User: The target is a tetratricopeptide repeat protein from Pseudoalteromonas.

Target sequence: MARVGRLYAKSSGREYPQDFDKARYWLDKAIEQGNTSAFYYYAKLYENGTFGKKDPVKAFEYYHQGAEAGNMTAMYFVYEGYRDGKGVAADQEKAQHVLDECAEKGGSLCSDLKRVLGNLNRNQ

Starting nanobody, numbered sequentially along the chain: QVQLQESGGGLVQAGGSLRLSCAASGSVFGFISQGWYRQAPGKQRELVAVIHFSARMYADSVKGRFTISRDNAKNTVYLQMDSLRPEDTAVYYCNANKGPSGRLQYWGQGTQVTVSS

Predicted complex (target, then binder):
Amino acid sequence: MARVGRLYAKSSGREYPQDFDKARYWLDKAIEQGNTSAFYYYAKLYENGTFGKKDPVKAFEYYHQGAEAGNMTAMYFVYEGYRDGKGVAADQEKAQHVLDECAEKGGSLCSDLKRVLGNLNRNQ
Amino acid sequence: QVQLQESGGGLVQAGGSLRLSCAASGSVFGFISQGWYRQAPGKQRELVAVIHFSARMYADSVKGRFTISRDNAKNTVYLQMDSLRPEDTAVYYCNANKGPSGRLQYWGQGTQVTVSS
């Protein structure tokens, strides 16, 4: 039905070349319609090398665009990018700022990470 | 809702091994983190090991001896405990979280681990 296109655009691990073009088409359409998760899925495709070679710089650019569009899962990966130097120069001050902003804006991955790190530090 | 059931606890000699299991049932998708806490007599409950998204993290006291893992097909999280010491004696609790800042947490009832000298 109408949801088949979204399921296809969300599919992962597909290795068929024609599926790459279809994935780009549906992700571009999703972005046009304001679906911020499309930036996260785009970033994953570049990160995993689905369009060819892995491209961590382009993956980070898409994560960053998703974060600016209000997608908190994408913002979590912007944090990881700065923490680990994935597609961007590592920067622990920017990583901490992004993590705090992500948690403040209701990012569940971010707020849970802060909680578990706090729990581990309390034990040490 | 989510129910967590631990198993695999028991009595073991120092230097021995145990594998704890935590089977999840009910609404078993969407966990942000899953892990293990322990509480020894007279002590506060402490986080031992956690899987957060795809990262595994451990308390310093168990690094190199304990391994957390997850089998998504069985909705089960494991704690492999090797080189056990008497100070590892505690009730071990499985924990899972779906919400921000720990607001939607689930707990098992606990399983006793006793390590004798």

Advisor: Every structure and outcome here reflects a model's prediction, and none comes from a laboratory measurement.

User: What happens with the nanobody substitutions Tyr58 to Lys in CDR2 and Gly102 to Pro in CDR3?

Advisor: Predicted binding is greatly reduced, so the starting design remains the reference, the best so far. Tyr58 only grazes target Leu120, and Gly102 target Arg115. The variant has no reliable placement, and these faint contacts don't explain why. Proline may distort the loop, but either substitution could be responsible.

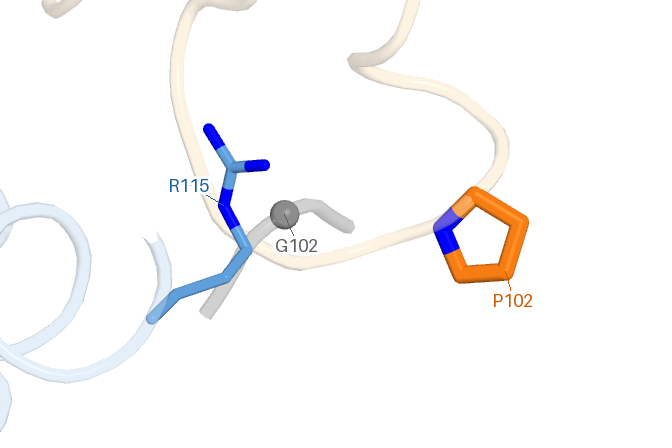
Gly102 to Pro, overlaid on the reference near target Arg115, with old side chains gray, new ones orange and target residues blue. The close-ups each come from a single predicted structure, whose polar contacts are dashed; the text follows the consensus of the predictions, so the two can differ.

User: What about Asn97 to Gly in CDR3?

Advisor: That is expected to hurt badly. Asn97 hydrogen bonds to target Asp112, and with glycine the model cannot settle on a bound arrangement. Removing the amide probably costs both that bond and some support for the loop.

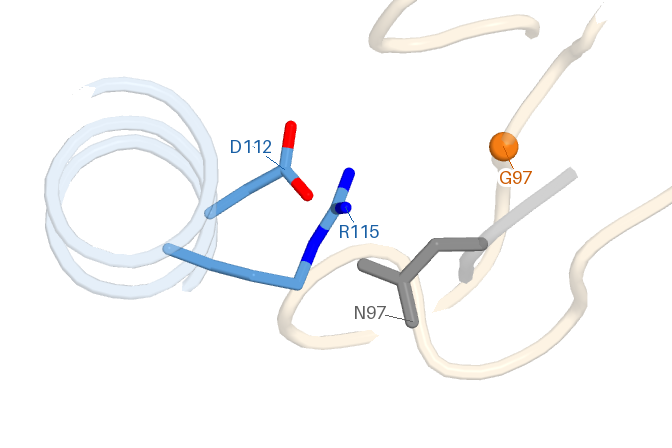
Asn97 to Gly, with target Asp112 and Arg115.

User: And Ser101 to Pro, in the same loop?

Advisor: It is predicted to diminish binding sharply. The backbone of Ser101 hydrogen bonds to target Ser111, while the variant's position is uncertain. Proline restricts backbone angles and lacks an amide hydrogen, so it may not fit this stretch of CDR3.

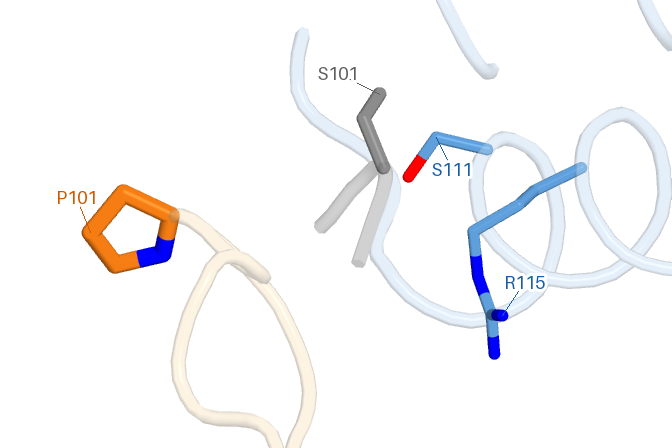
Ser101 to Pro, overlaid on the reference near target Ser111 and Arg115.

User: How do Phe53 to Leu and Met57 to Leu fare together in CDR2?

Advisor: Predicted binding is improved, and this becomes the reference. Phe53 rests against target Phe77 and Leu109, whereas Leu53 meets Tyr76 and Leu109. Position 57 shifts from target Leu113 to Leu120. The leucines may fit this hydrophobic surface better, although neither can be credited alone. The gain comes even though nanobody His52 loses its hydrogen bond to the backbone of target Leu113.

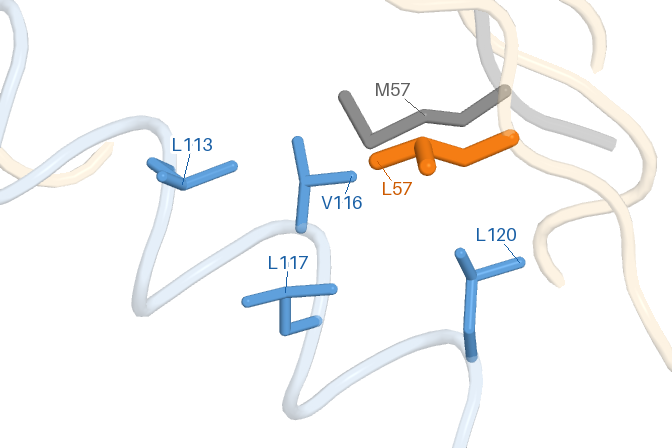
Met57 to Leu, with target Leu113, Val116, Leu117 and Leu120.

User: What does Ile32 to Pro in CDR1 do, alongside Ser101 to Gly?

Advisor: The pair is expected to hurt a great deal. Ile32 lies against target Ser108, Leu109 and Asp112, while Ser101 now only brushes target Ser111 and Arg115. No dependable complex emerges for the variant. Proline could disrupt CDR1 packing and glycine could loosen CDR3, but their effects are not separated.

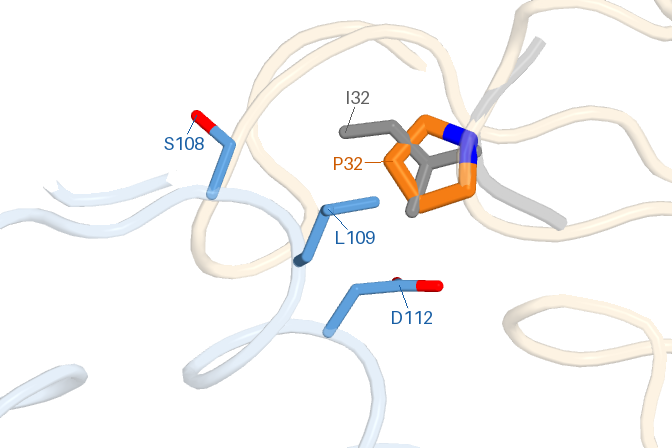
Ile32 to Pro, overlaid on the reference near target Ser108, Leu109 and Asp112.

User: What about Ser54 to Arg in CDR2?

Advisor: This is predicted to boost binding, and the reference takes on Arg54. Serine has no consistent partner, but arginine forms salt bridges with target Glu47 and Glu80 and leans on Phe77. Its reach and positive charge seem to outweigh any repulsion from nearby target Lys44 and Lys86.

Elsewhere, nanobody Ser33 gains a hydrogen bond to target Arg115, and Leu53 picks up target Phe77. Nanobody Asp60 loses a hydrogen bond to target Gln124.

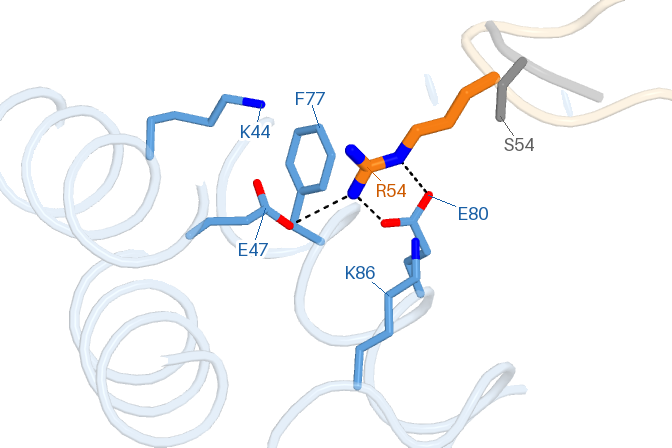
Ser54 to Arg, with target Lys44, Glu47, Phe77, Glu80 and Lys86.

User: And Val50 to Gly with His52 to Leu, also in CDR2?

Advisor: Predicted binding is severely reduced. Val50 touches target Val116. His52 nestles among target Tyr76, Leu109, Asp112 and Leu113, and hydrogen bonds to the backbone of Leu109. The variant finds no convincing fit. Leucine's side chain cannot hydrogen bond and glycine may leave a gap, so either loss could matter.

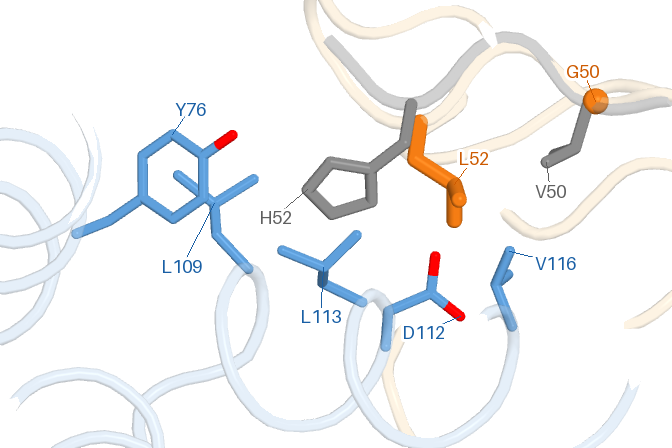
His52 to Leu and Val50 to Gly, overlaid on the reference near target Tyr76, Leu109, Asp112, Leu113 and Val116.

User: How does Asn97 to Arg fare?

Advisor: It is expected to hurt considerably. Asparagine hydrogen bonds to target Asp112, and although arginine could in principle pair with that acid, the variant has no trustworthy placement. Since glycine also fares poorly, the site seems to need a compact polar side chain.

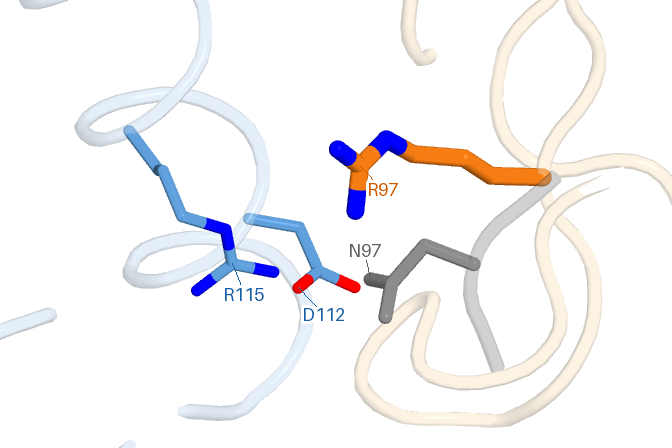
Asn97 to Arg, with target Asp112 and Arg115.

User: What happens with Leu53 to Pro?

Advisor: That is predicted to diminish binding greatly. Leu53 sits against target Tyr76, Phe77 and Leu109, and with proline the docking becomes uncertain. Proline is also nonpolar, so its constraint on the CDR2 backbone is a plausible cause.

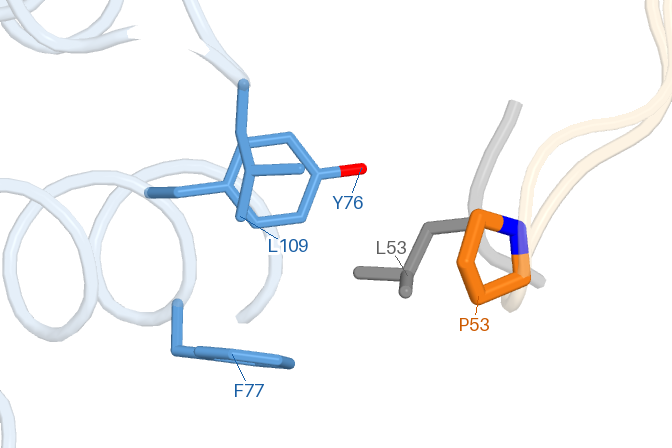
Leu53 to Pro, overlaid on the reference near target Tyr76, Phe77 and Leu109.

User: What about Arg54 to Val together with Pro100 to Asp in CDR3?

Advisor: Predicted binding is much reduced, and the model cannot place the variant with assurance. Valine cannot reproduce the salt bridges from Arg54 to target Glu47 and Glu80. Pro100 contacts target Ser108, and aspartate there might be repelled by nearby target Asp112. Either change, or both, could account for the drop.

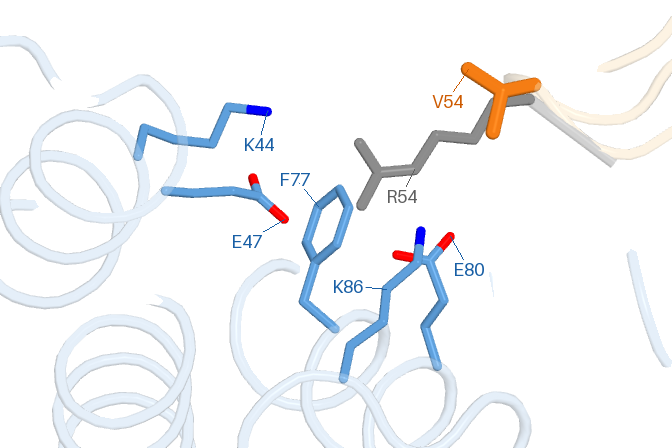
Arg54 to Val, overlaid on the reference near target Lys44, Glu47, Phe77, Glu80 and Lys86.

User: And Leu53 to Thr?

Advisor: It is expected to help, and Thr53 joins the reference. Threonine keeps leucine's contacts with target Tyr76 and Phe77 but gives up Leu109. Nanobody His52 regains its hydrogen bond to the backbone of target Leu113, while Ser101 loses its backbone bond to target Ser111. A smaller side chain may let CDR2 settle more closely, though the contacts leave the cause unclear.

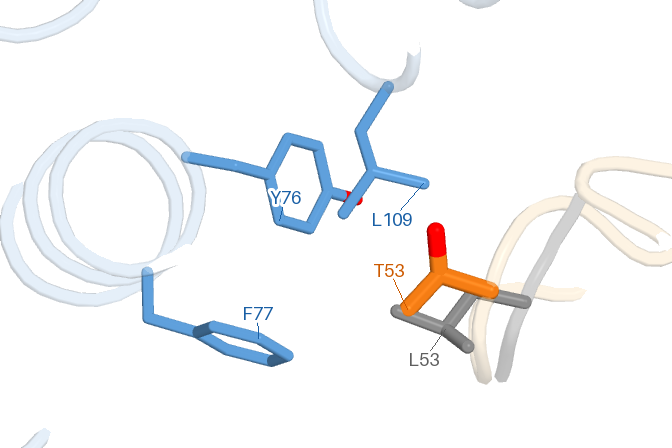
Leu53 to Thr, with target Tyr76, Phe77 and Leu109.

User: What comes of Tyr58 to Arg with Gly102 to Asn?

Advisor: Together they are predicted to diminish binding heavily. Tyr58 just skims target Leu120, and Gly102 target Asp112 and Arg115, so lost contacts hardly explain the variant's poorly defined complex. These positions may support the nanobody's own shape, but as in the first step, they change together.

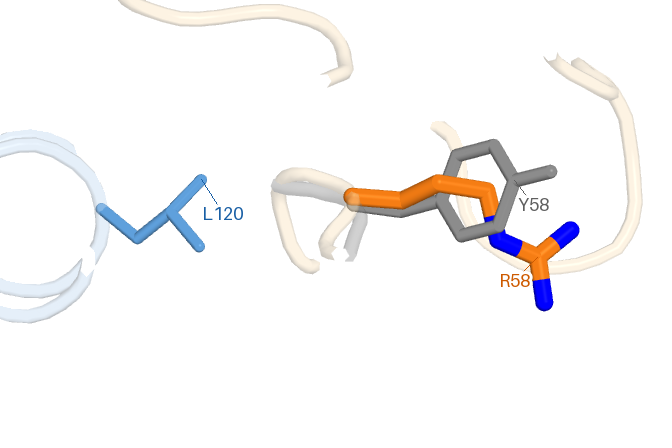
Tyr58 to Arg, overlaid on the reference near target Leu120.

User: How about Thr53 to Leu and Ala55 to Leu in CDR2, plus Gln105 to Glu in CDR3?

Advisor: Predicted binding is improved, and all three pass into the reference. Ala55 scarcely reaches target Arg83, but Leu55 fits against Tyr76, Tyr79, Glu80 and Leu113. Position 53 keeps target Tyr76 and trades Phe77 for Leu109. Gln105 grazes target Arg115, while Glu105 has no lasting contact.

Nanobody His52 gains hydrogen bonds to target Tyr76, through both backbone and side chain, and to Asp112. In CDR1, Ile32 loses target Ser108 and Asp112, and Ser33 loses its bond to Asp112. Leu55 filling a largely hydrophobic patch is a plausible source of the gain, but this step does not isolate it.

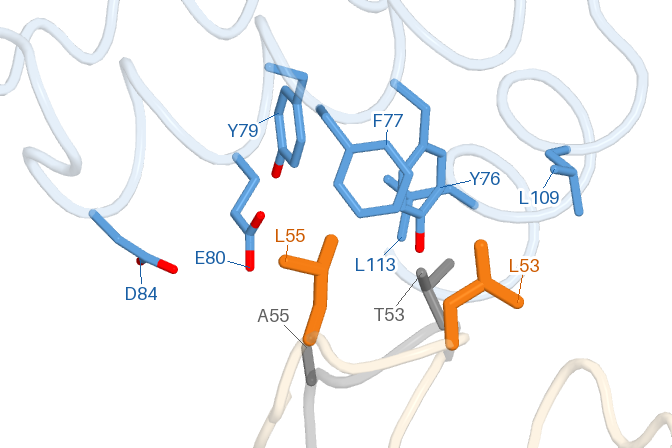
Ala55 to Leu and Thr53 to Leu, with target Tyr76, Phe77, Tyr79, Glu80, Asp84, Leu109 and Leu113.

User: What do Leu53 to Gly, Arg54 to Pro and Pro100 to Ile do?

Advisor: They are expected to hurt severely, and no credible bound structure results. In the reference, Leu53 contacts target Tyr76 and Leu109, Arg54 pairs with Glu47 and Glu80, and Pro100 meets Ser108 and Asp112. Glycine and proline remove packing and charge from CDR2 and may reshape it, though a contribution from Ile100 cannot be excluded.

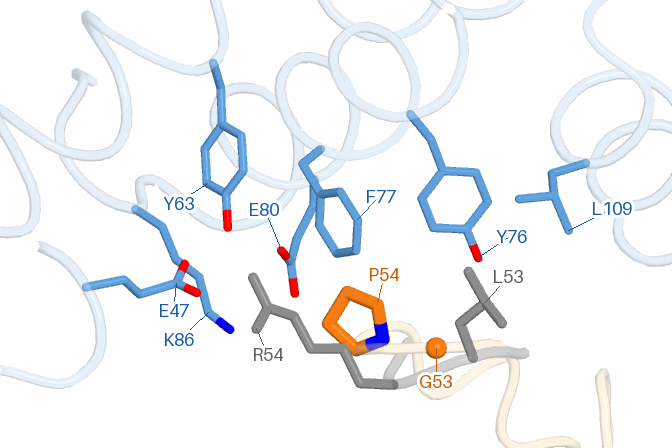
Arg54 to Pro and Leu53 to Gly, overlaid on the reference near target Glu47, Tyr63, Tyr76, Phe77, Glu80, Lys86 and Leu109.

User: And Pro100 to Tyr by itself?

Advisor: Predicted binding is essentially unchanged, so the reference keeps proline. Pro100 rests on target Ser108 and Asp112, and tyrosine on Ser108 and Leu109. The position seems to have room for a larger ring, which exchanges contacts without clear benefit.

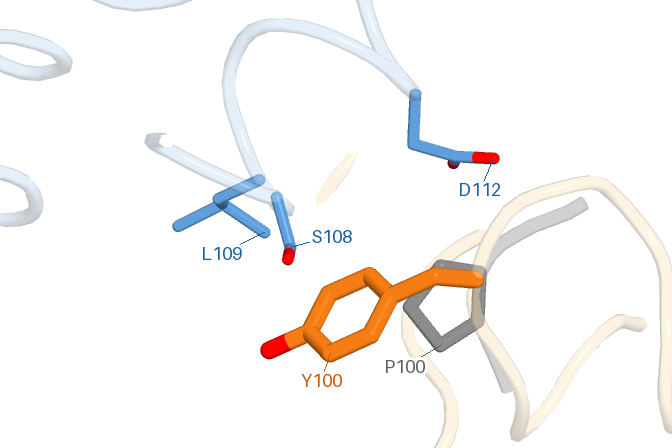
Pro100 to Tyr, with target Ser108, Leu109 and Asp112.

User: What about Arg54 to His with Tyr58 to Trp?

Advisor: This is predicted to diminish binding by a wide margin. His54 makes no steady contact, giving up arginine's salt bridges to target Glu47 and Glu80 and its packing against Phe77. Trp58, like tyrosine, only brushes target Leu120.

Nanobody Leu55 also loses target Tyr76 and Tyr79, and His52 loses its backbone bond to Tyr76, although Ile32 and Ser33 recover their earlier contacts. Shorter and mostly neutral, histidine probably fails to anchor CDR2, but tryptophan may share the blame.

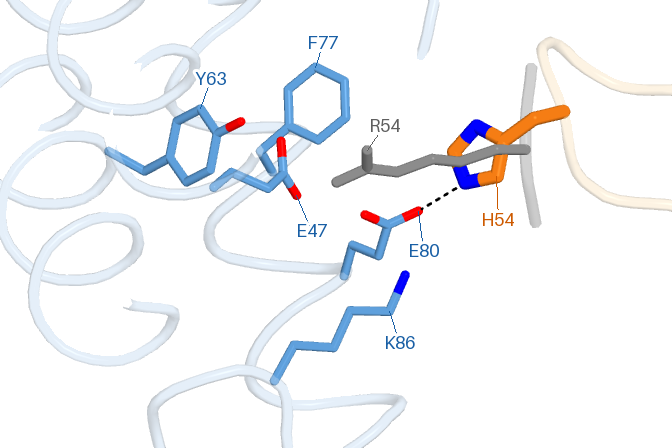
Arg54 to His, with target Glu47, Tyr63, Phe77, Glu80 and Lys86.

User: Which design comes out best overall?

Advisor: The reference from step 13, which carries Phe53 to Leu, Ser54 to Arg, Ala55 to Leu, Met57 to Leu and Gln105 to Glu. Its predicted binding is greatly improved over the start, and its interface is modelled with confidence.

Final sequence: QVQLQESGGGLVQAGGSLRLSCAASGSVFGFISQGWYRQAPGKQRELVAVIHLRLRLYADSVKGRFTISRDNAKNTVYLQMDSLRPEDTAVYYCNANKGPSGRLEYWGQGTQVTVSS

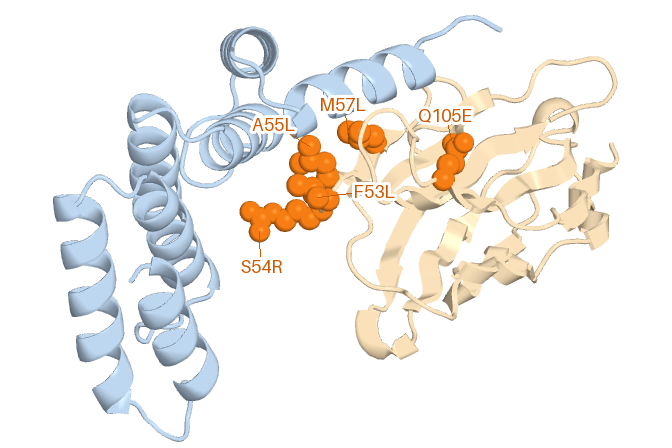
The whole final complex, with the target pale blue, the nanobody pale orange and the side chains that differ from the start as orange spheres.

User: What does this target want from a binder?

Advisor: The predictions favor an interface carried mainly by CDR2. A long, positive side chain at 54 reaches target Glu47 and Glu80, and arginine's benefit there is seen on its own. His52 combines packing with hydrogen bonds to target Tyr76 and Asp112, and the backbone of Arg56 bonds to target Arg83.

Around these, the predictions favor leucine at 55 against target Tyr76, Tyr79 and Leu113, and at 57 against Leu117 and Leu120, though both arrive with other substitutions. Position 53 accepts leucine or threonine beside target Tyr76. Nanobody Ile32 and framework Leu47 extend the hydrophobic contact to target Leu109 and Leu120, respectively. In CDR3, position 100 takes proline or tyrosine, and the backbone of Ser101 bonds to target Asp112.

The predictions argue against proline at 53 or 101, and against glycine or arginine in place of Asn97. Changes to Ile32, Val50, His52, Tyr58 and Gly102, and replacements of Arg54, appear only in combinations, but all of those are expected to hurt, so the predictions favor leaving these residues in place.